Binding a bacterial ribosomal-protein-alanine N-acetyltransferase

This site asks a binder to deal with several kinds of chemistry at once. On the target, a ribosomal-protein-alanine N-acetyltransferase from Hyphomicrobiales, acidic side chains lie close to arginines, among hydrophobic patches and exposed backbone groups. Covering such a surface strips water from polar groups, which then need new partners.

Target sequence: MIPRIEITLREATSEDSPILARIHADAFRHAWTDGDFASFLSQNGVKALLAFHAGRVTRRAPAGFILYRQAADDSEVLTLAVLNSYRRRGIAQRLVEETMRRLYHERVATLHLEVEAGNAAAVSLYRKLGFEEVGKRPAYYARDDQTRLPALVMRRDLI

The starting design is an 84-residue minibinder: MVLVKEISEESANLFKEKYPQADQVKDNYLLRFTPAPEGHALAGGGDSLLLYKYKGKYRFKLRIISNDKEIAKEMIKIYEEITK

Predicted starting complex, target first:
């Protein structure tokens, strides 16, 4: 039996940009830099939630984050990453659920995201969370003839 | 930059007629301009225009995340044309 780990969430600020960049680099080959995250977080409507494991040894360890943007009554996930060592523990689900709760409280109507179509685990998670496909990806992958999988655009109605 | 506006059915039909290359899933129409940045595992995306319905009303959404100034100008022009 795998024990349930304790995860706490808090809002990130631009001072957390190095942590966001480190988590992003664990998940992505060409990750965004800490400067990129600081730039995003300075924009109106852009927010992030950080997930921490309440470690039994010392202090809380970063485990994942979600970066999202709200504009009027619409919103979108800009990126979502969970450290490989913390996968399969419901952290991504928790991050998305709390984001939806906060957006619902702000009376935001819709949440959009894009995800690679070949990422079956992520697509399955988003479908479980009530997201529906609203667009296919064709053509504008510049060299989609070799290395790129298509992306899905998905939407969740929040109110 | 993200902009979204409720539009008339007439404006929605104008978009569908003018951009038949948009990808359709049910009542949603997506026109992509740039690919997603490389390496996204769980979420991410590129520049796009999206026509969708929310509670029976059409909405038109502009999403610009890249730094391509010429694509952004063209997308904003289309957005303004459809949402006027």

The binder meets the target with its strands and with a long loop between the third and fourth of them. All structures and outcomes here are computed, not measured, and real binding may differ. Each variant is made from the running best, initially the starting design, and its mutations are carried forward only where stated.

1. Once L42D and Y52F are introduced, the predicted interaction with the target stays about the same. In the binder's loop, Leu42 rests against target Leu80 and hydrogen-bonds through its backbone to target Tyr126, whereas Asp42 only grazes them. On the fourth strand, Phe52 keeps the ring contacts with target His112 and Arg155 but lacks the hydroxyl that bonded to Asp74. New hydrogen bonds from binder Asp23 and Arg32 to the target backbone may offset these losses.

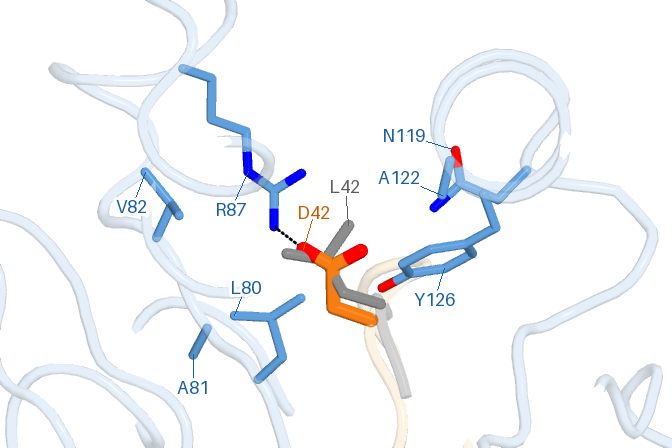
L42D, with the old side chain in gray, the new one in orange, and target residues including Leu80, Asn119 and Tyr126 in blue. Each close-up shows one of several predicted models, with close polar atoms joined by dashes; the description keeps to bonds found in a majority of the models.

2. The binder with V25R should bind about as avidly as the running best. Val25, on the second strand, lies against target Glu133, Val134 and Gly135, and arginine retains the contacts with Glu133 and Val134. Its aliphatic stem probably stands in for valine, and no salt bridge to the glutamate appears.

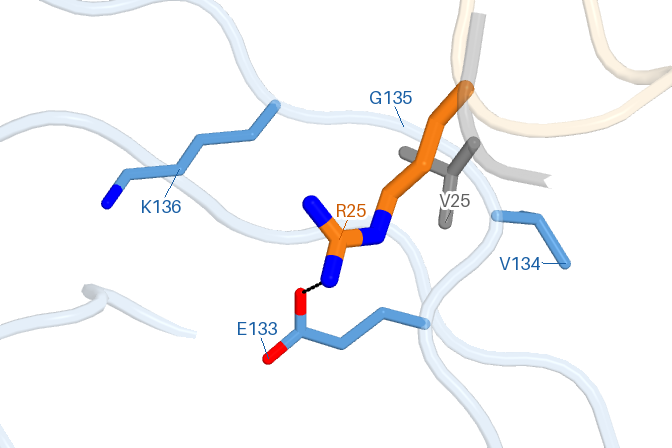
V25R beside target Glu133, Val134 and Gly135.

3. Introducing H40Y and Y52L decreases the binder's predicted affinity. Beforehand, loop residue His40 touches target Trp32, while Tyr52 bonds to target Asp74 and leans on His112 and Arg155. The variant cannot be placed reliably, so its contacts are unknown. Losing both ring and hydroxyl at position 52 may be costly, but so may the extra bulk at position 40.

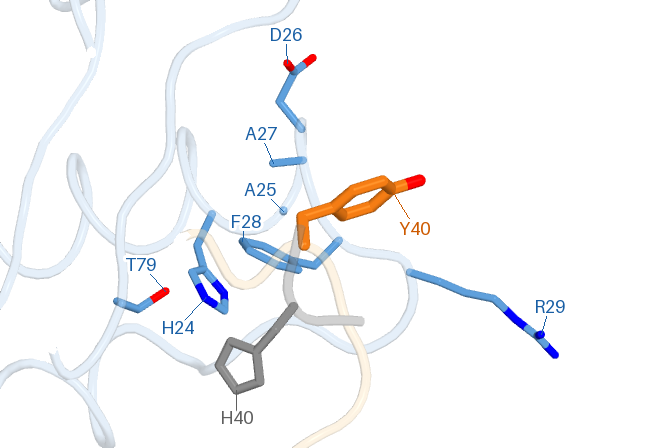
H40Y, with the variant laid onto the earlier design's pose, near target Ala27, Phe28 and Arg29.

4. The binder with A41S roughly matches the running best in modelled binding. Like alanine, serine at this loop position touches target Phe28 and bonds through its backbone to target Asn119. The added hydroxyl finds no partner on the target, and either small side chain seems to fit.

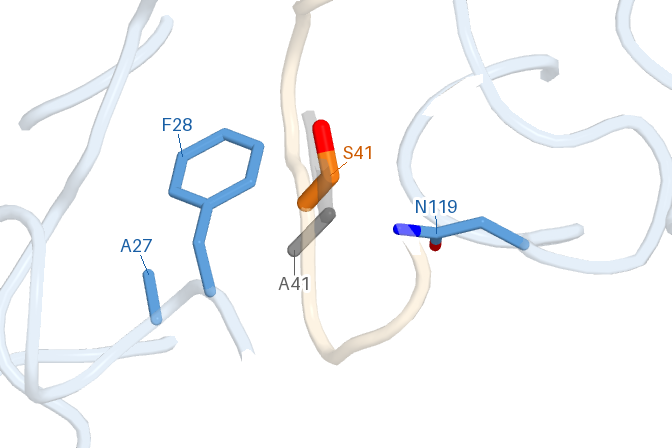
A41S beside target Ala27, Phe28 and Asn119.

5. With K53Q in place, the computed interaction persists essentially unaltered. This fourth-strand residue hydrogen-bonds to target Arg155 through its backbone both before and after, which probably explains why its charge matters little.

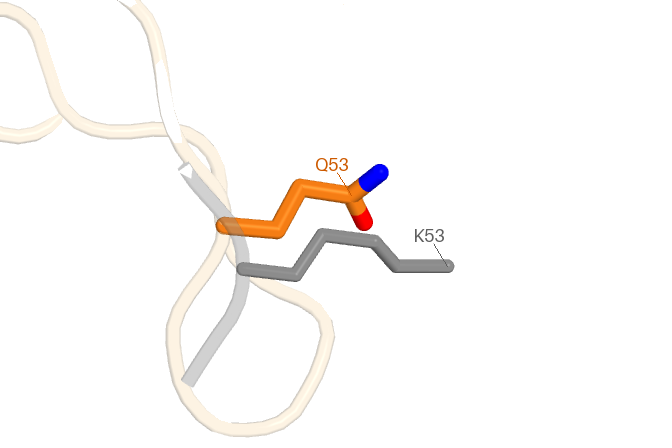
K53Q, with no target residue close enough to be drawn.

6. The binder with D23W is expected to bind about as avidly as the running best. Asp23, on the second strand, contacts target Lys136 and Pro138, and tryptophan adds Arg137. The much larger side chain brings no evident benefit, so simply covering more of this patch seems insufficient.

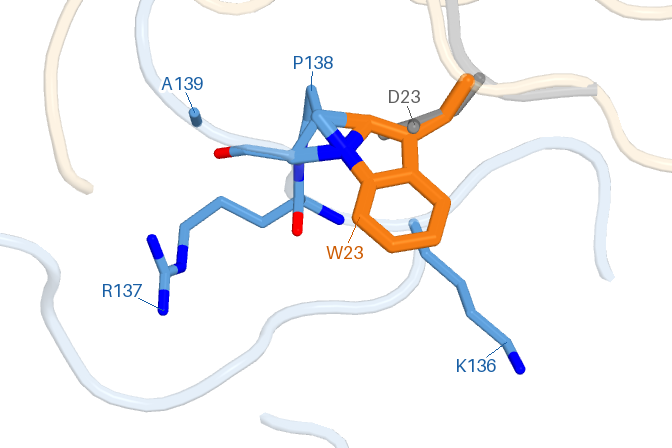
D23W beside target Lys136, Arg137 and Pro138.

7. Introducing L42V and R63H lowers the predicted affinity. In the running best, Leu42 sits against target Leu80, and Arg63 on the fifth strand forms salt bridges with target Glu76 and Glu114. No dependable bound structure emerges for the variant. Valine branches closer to the backbone, and histidine is shorter and mostly neutral, so either mutation could be responsible.

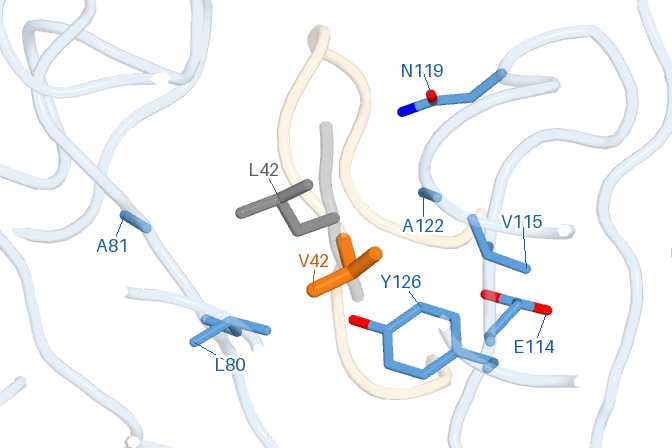
L42V among target Leu80, Val115, Asn119 and Tyr126.

8. The binder with A43N is predicted to be about level with the running best. Loop residue Ala43 nestles against target Val77 and Thr79, while asparagine keeps only Thr79. The backbone bonds from binder Ala41 and Leu42 to target Asn119 and Tyr126 also disappear. The contacts do not explain why these losses cost so little.

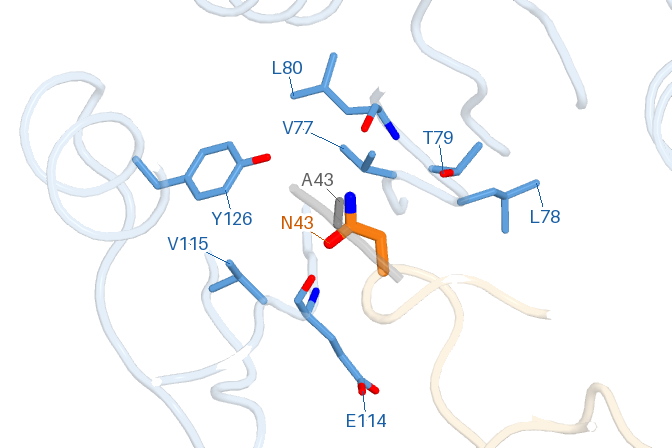
A43N near target Val77, Thr79 and Leu80.

9. Once Y29G is introduced, the modelled interaction remains much the same. Neither tyrosine nor glycine makes a lasting target contact from this third-strand position. Neighbouring Leu30 loses touch with target Gly135, but the ring itself appears dispensable to the interface. Its value to the binder's own stability is a separate question.

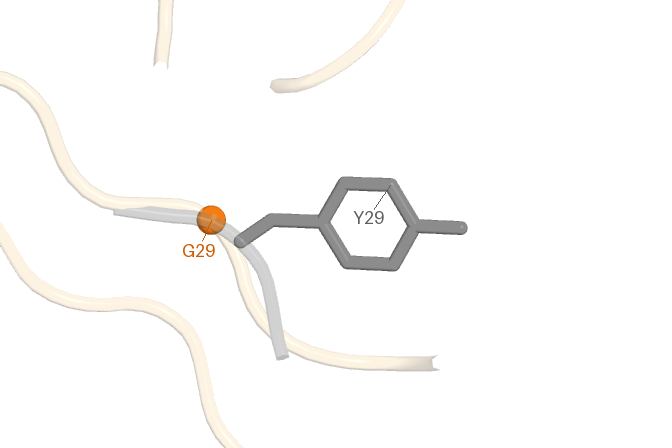
Y29G, with no target residue near enough to be shown.

10. The binder with R63H and I65A should bind less avidly than the running best. The mutations remove the arginine paired with target Glu76 and Glu114 and trim a loop isoleucine that only brushes target Phe40 and Leu78. The new binding geometry is too uncertain to read. Both variants containing His63 fare worse, which casts suspicion on it, although neither tests it alone.

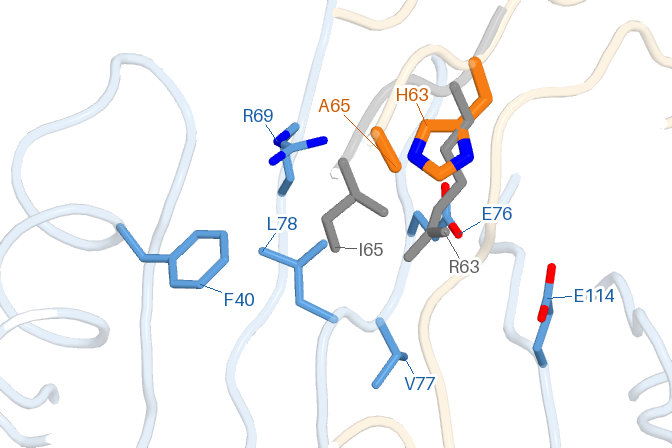
R63H and I65A near target Phe40, Glu76, Leu78 and Glu114.

11. Introducing A43V decreases the expected affinity. Alanine fits against target Val77 and Thr79, but the valine variant has no trustworthy placement. Since asparagine is tolerated here, size alone is an unlikely cause. Valine's branching next to the backbone may instead crowd the target or restrict the loop's shape.

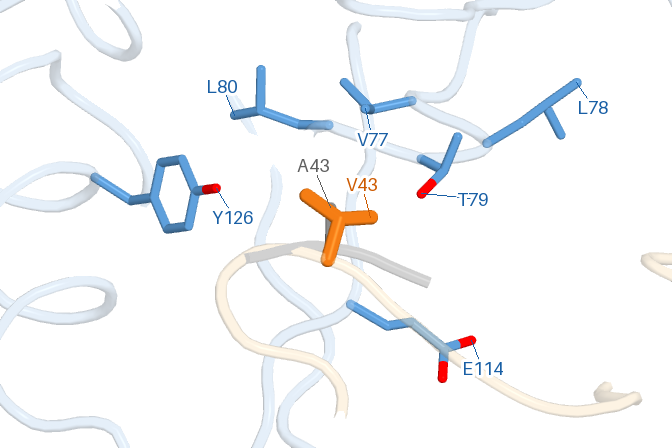
A43V near target Val77, Leu78 and Thr79.

12. The binder with R63S is predicted to outbind the running best, and the mutation is carried forward. The salt bridges with target Glu76 and Glu114 give way to hydrogen bonds from Ser63 to target Arg69 and Glu76. Binder Ala43 and Gly45 now pair backbone to backbone with target Leu80 and Leu78, and the binder's Ile64 backbone bonds to Arg69, though Ala41 loses its bond to target Asn119. A small polar residue plausibly lets the loop settle against the target strand in a way that arginine or a histidine ring would not.

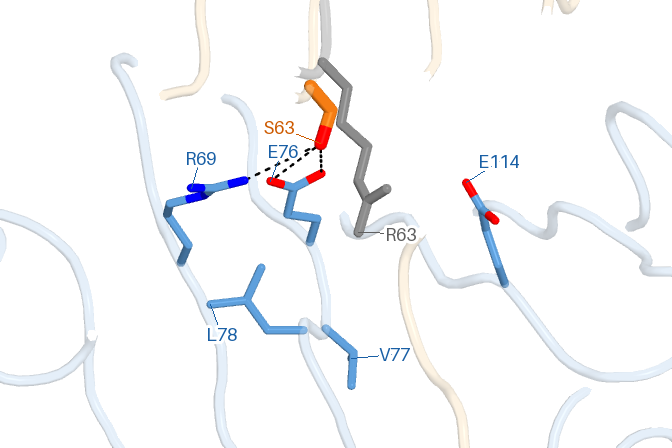
R63S beside target Arg69, Glu76 and Glu114.

13. Once V2L and H40S are introduced, the predicted interaction strengthens greatly, and both mutations are kept. On the first strand, Leu2 retains valine's contacts with target Arg69 and Ala71 and extends to Gln70 and Glu76. His40, which in the running best lies against target Arg87 and bonds to it, becomes a serine whose backbone bonds to target Ala27 and Arg87. The backbones of binder Met1, Ala41 and Ala43 gain bonds to target Arg69, Asn119 and Thr79, respectively. Fuller packing and a less crowded loop may both help, but their shares cannot be separated.

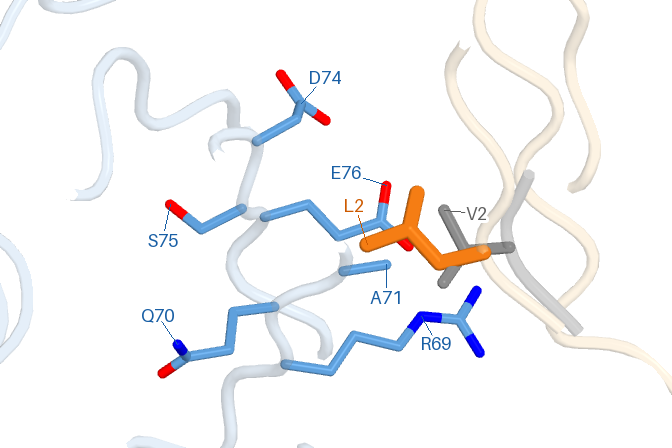
V2L beside target Arg69, Gln70, Ala71 and Glu76.

14. The binder with L2F and L42G should bind far less avidly than the running best. Phe2 keeps leucine's contacts and adds target Asp74 and Ser75. Gly42, however, gives up packing against target Leu80 and Val82, along with backbone bonds to Leu80 and Tyr126. Losing this anchor and loosening the loop is a plausible cause. Yet Asp42 was tolerated in an earlier background, and the phenyl ring at position 2 may itself fit poorly.

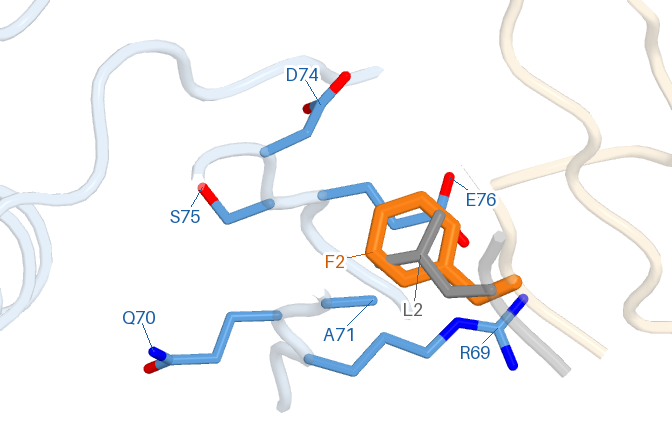
L2F beside target Arg69, Ala71, Asp74 and Ser75.

15. Introducing R32T increases the predicted affinity, and this variant becomes the running best. Arg32, on the third strand, forms a salt bridge with target Glu114 but also holds its positive charge close to target Arg137. Threonine fits against Arg137 and Pro138 without that conflict. Elsewhere, binder Glu38 gains a salt bridge with target Arg148, and Leu30 reaches target Lys136. Relief of repulsion, together with these contacts, appears to outweigh the lost ion pair.

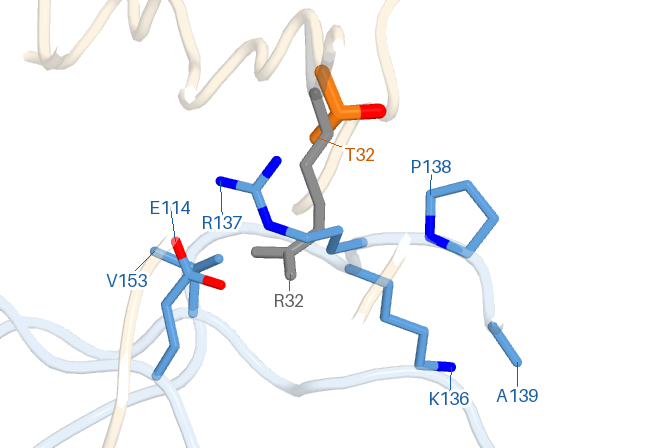
R32T beside target Glu114, Arg137 and Pro138.

16. The binder with S40D and G44A about matches the running best in computed binding. Ser40 by now only skims the target, whereas Asp40 makes a backbone bond with target Ala27. Ala44 preserves glycine's backbone bond with target Glu114 and adds contact with Phe28, and binder Gly45 bonds to target Leu78. The loop seems to accommodate the pair, but the added contacts bring no clear gain.

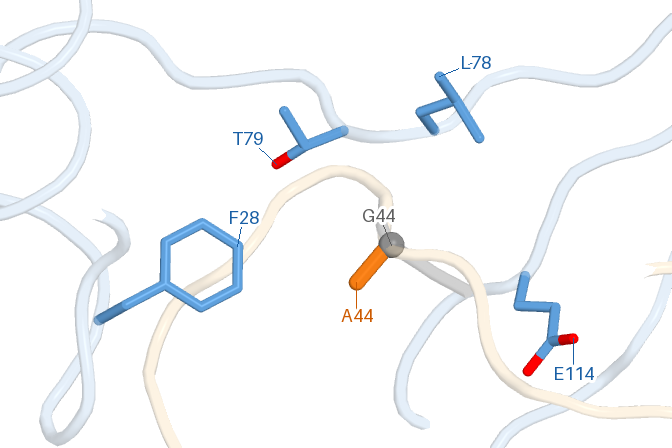
G44A near target Phe28, Leu78, Thr79 and Glu114.

17. Once P35Y and D47Y are introduced, the modelled interaction weakens. In the loop, Pro35 rests on target Tyr140 and the Asp47 backbone bonds to target Arg137. Afterwards Tyr35 scarcely reaches Tyr140, Tyr47 has no consistent partner, and the binder shifts on the target. Binder Thr32, Thr34 and Glu38 lose their respective links to target Pro138, Arg137 and Arg148 by packing, hydrogen bonding and ion pairing. Lost proline rigidity or added bulk could each disturb the loop.

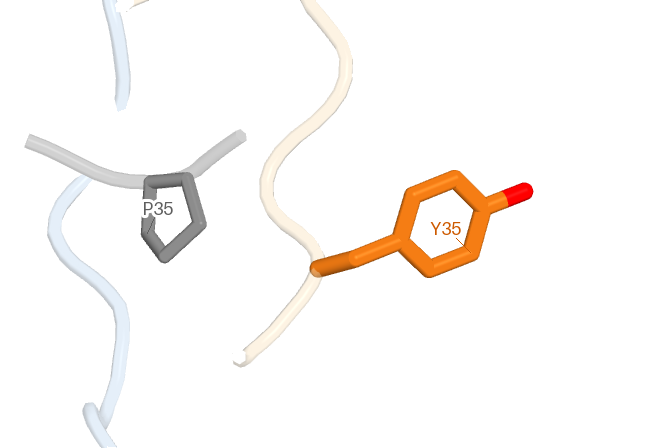
P35Y, with the old binder laid onto the new pose and no target residue close enough to be drawn.

The best design overall is variant 15, which carries V2L, R32T, H40S and R63S. It is predicted to bind far better than the start, with a confidently modelled interface.

Final sequence: MLLVKEISEESANLFKEKYPQADQVKDNYLLTFTPAPEGSALAGGGDSLLLYKYKGKYRFKLSIISNDKEIAKEMIKIYEEITK

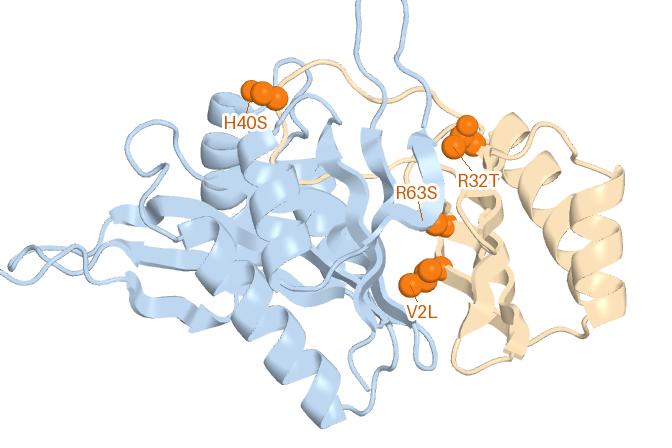
The final complex, with the target in pale blue, the binder in pale orange, and side chains that differ from the start as orange spheres.

The predictions favor small, neutral polar side chains where the target's acids and arginines lie together. Binder Ser63 and Thr32 each do better than an arginine that makes salt bridges. Leucine at position 2, against target Arg69 to Ala71, is favored jointly with serine at position 40. The binder's loop engages the target largely through backbone hydrogen bonds, and is well served by small residues at 41, 43 and 44, with Leu42 against target Leu80 and Val82.

On the binder's strands, Leu30, Leu50, Tyr52 and Tyr54 supply packing, while Arg59 and Lys61 pair with target Asp73, Asp74 and Glu76. Of these binder positions only 52 is varied, and keeping its ring looks prudent. Positions 23, 25, 29 and 53 tolerate the substitutions tried. The predictions disfavor valine at 43 and, apparently, positive charge beside target Arg137. They also disfavor the pairs Phe2 with Gly42, Tyr40 with Leu52, and Tyr35 with Tyr47, as well as both combinations containing His63, although no single mutation in those pairs can be assigned the blame.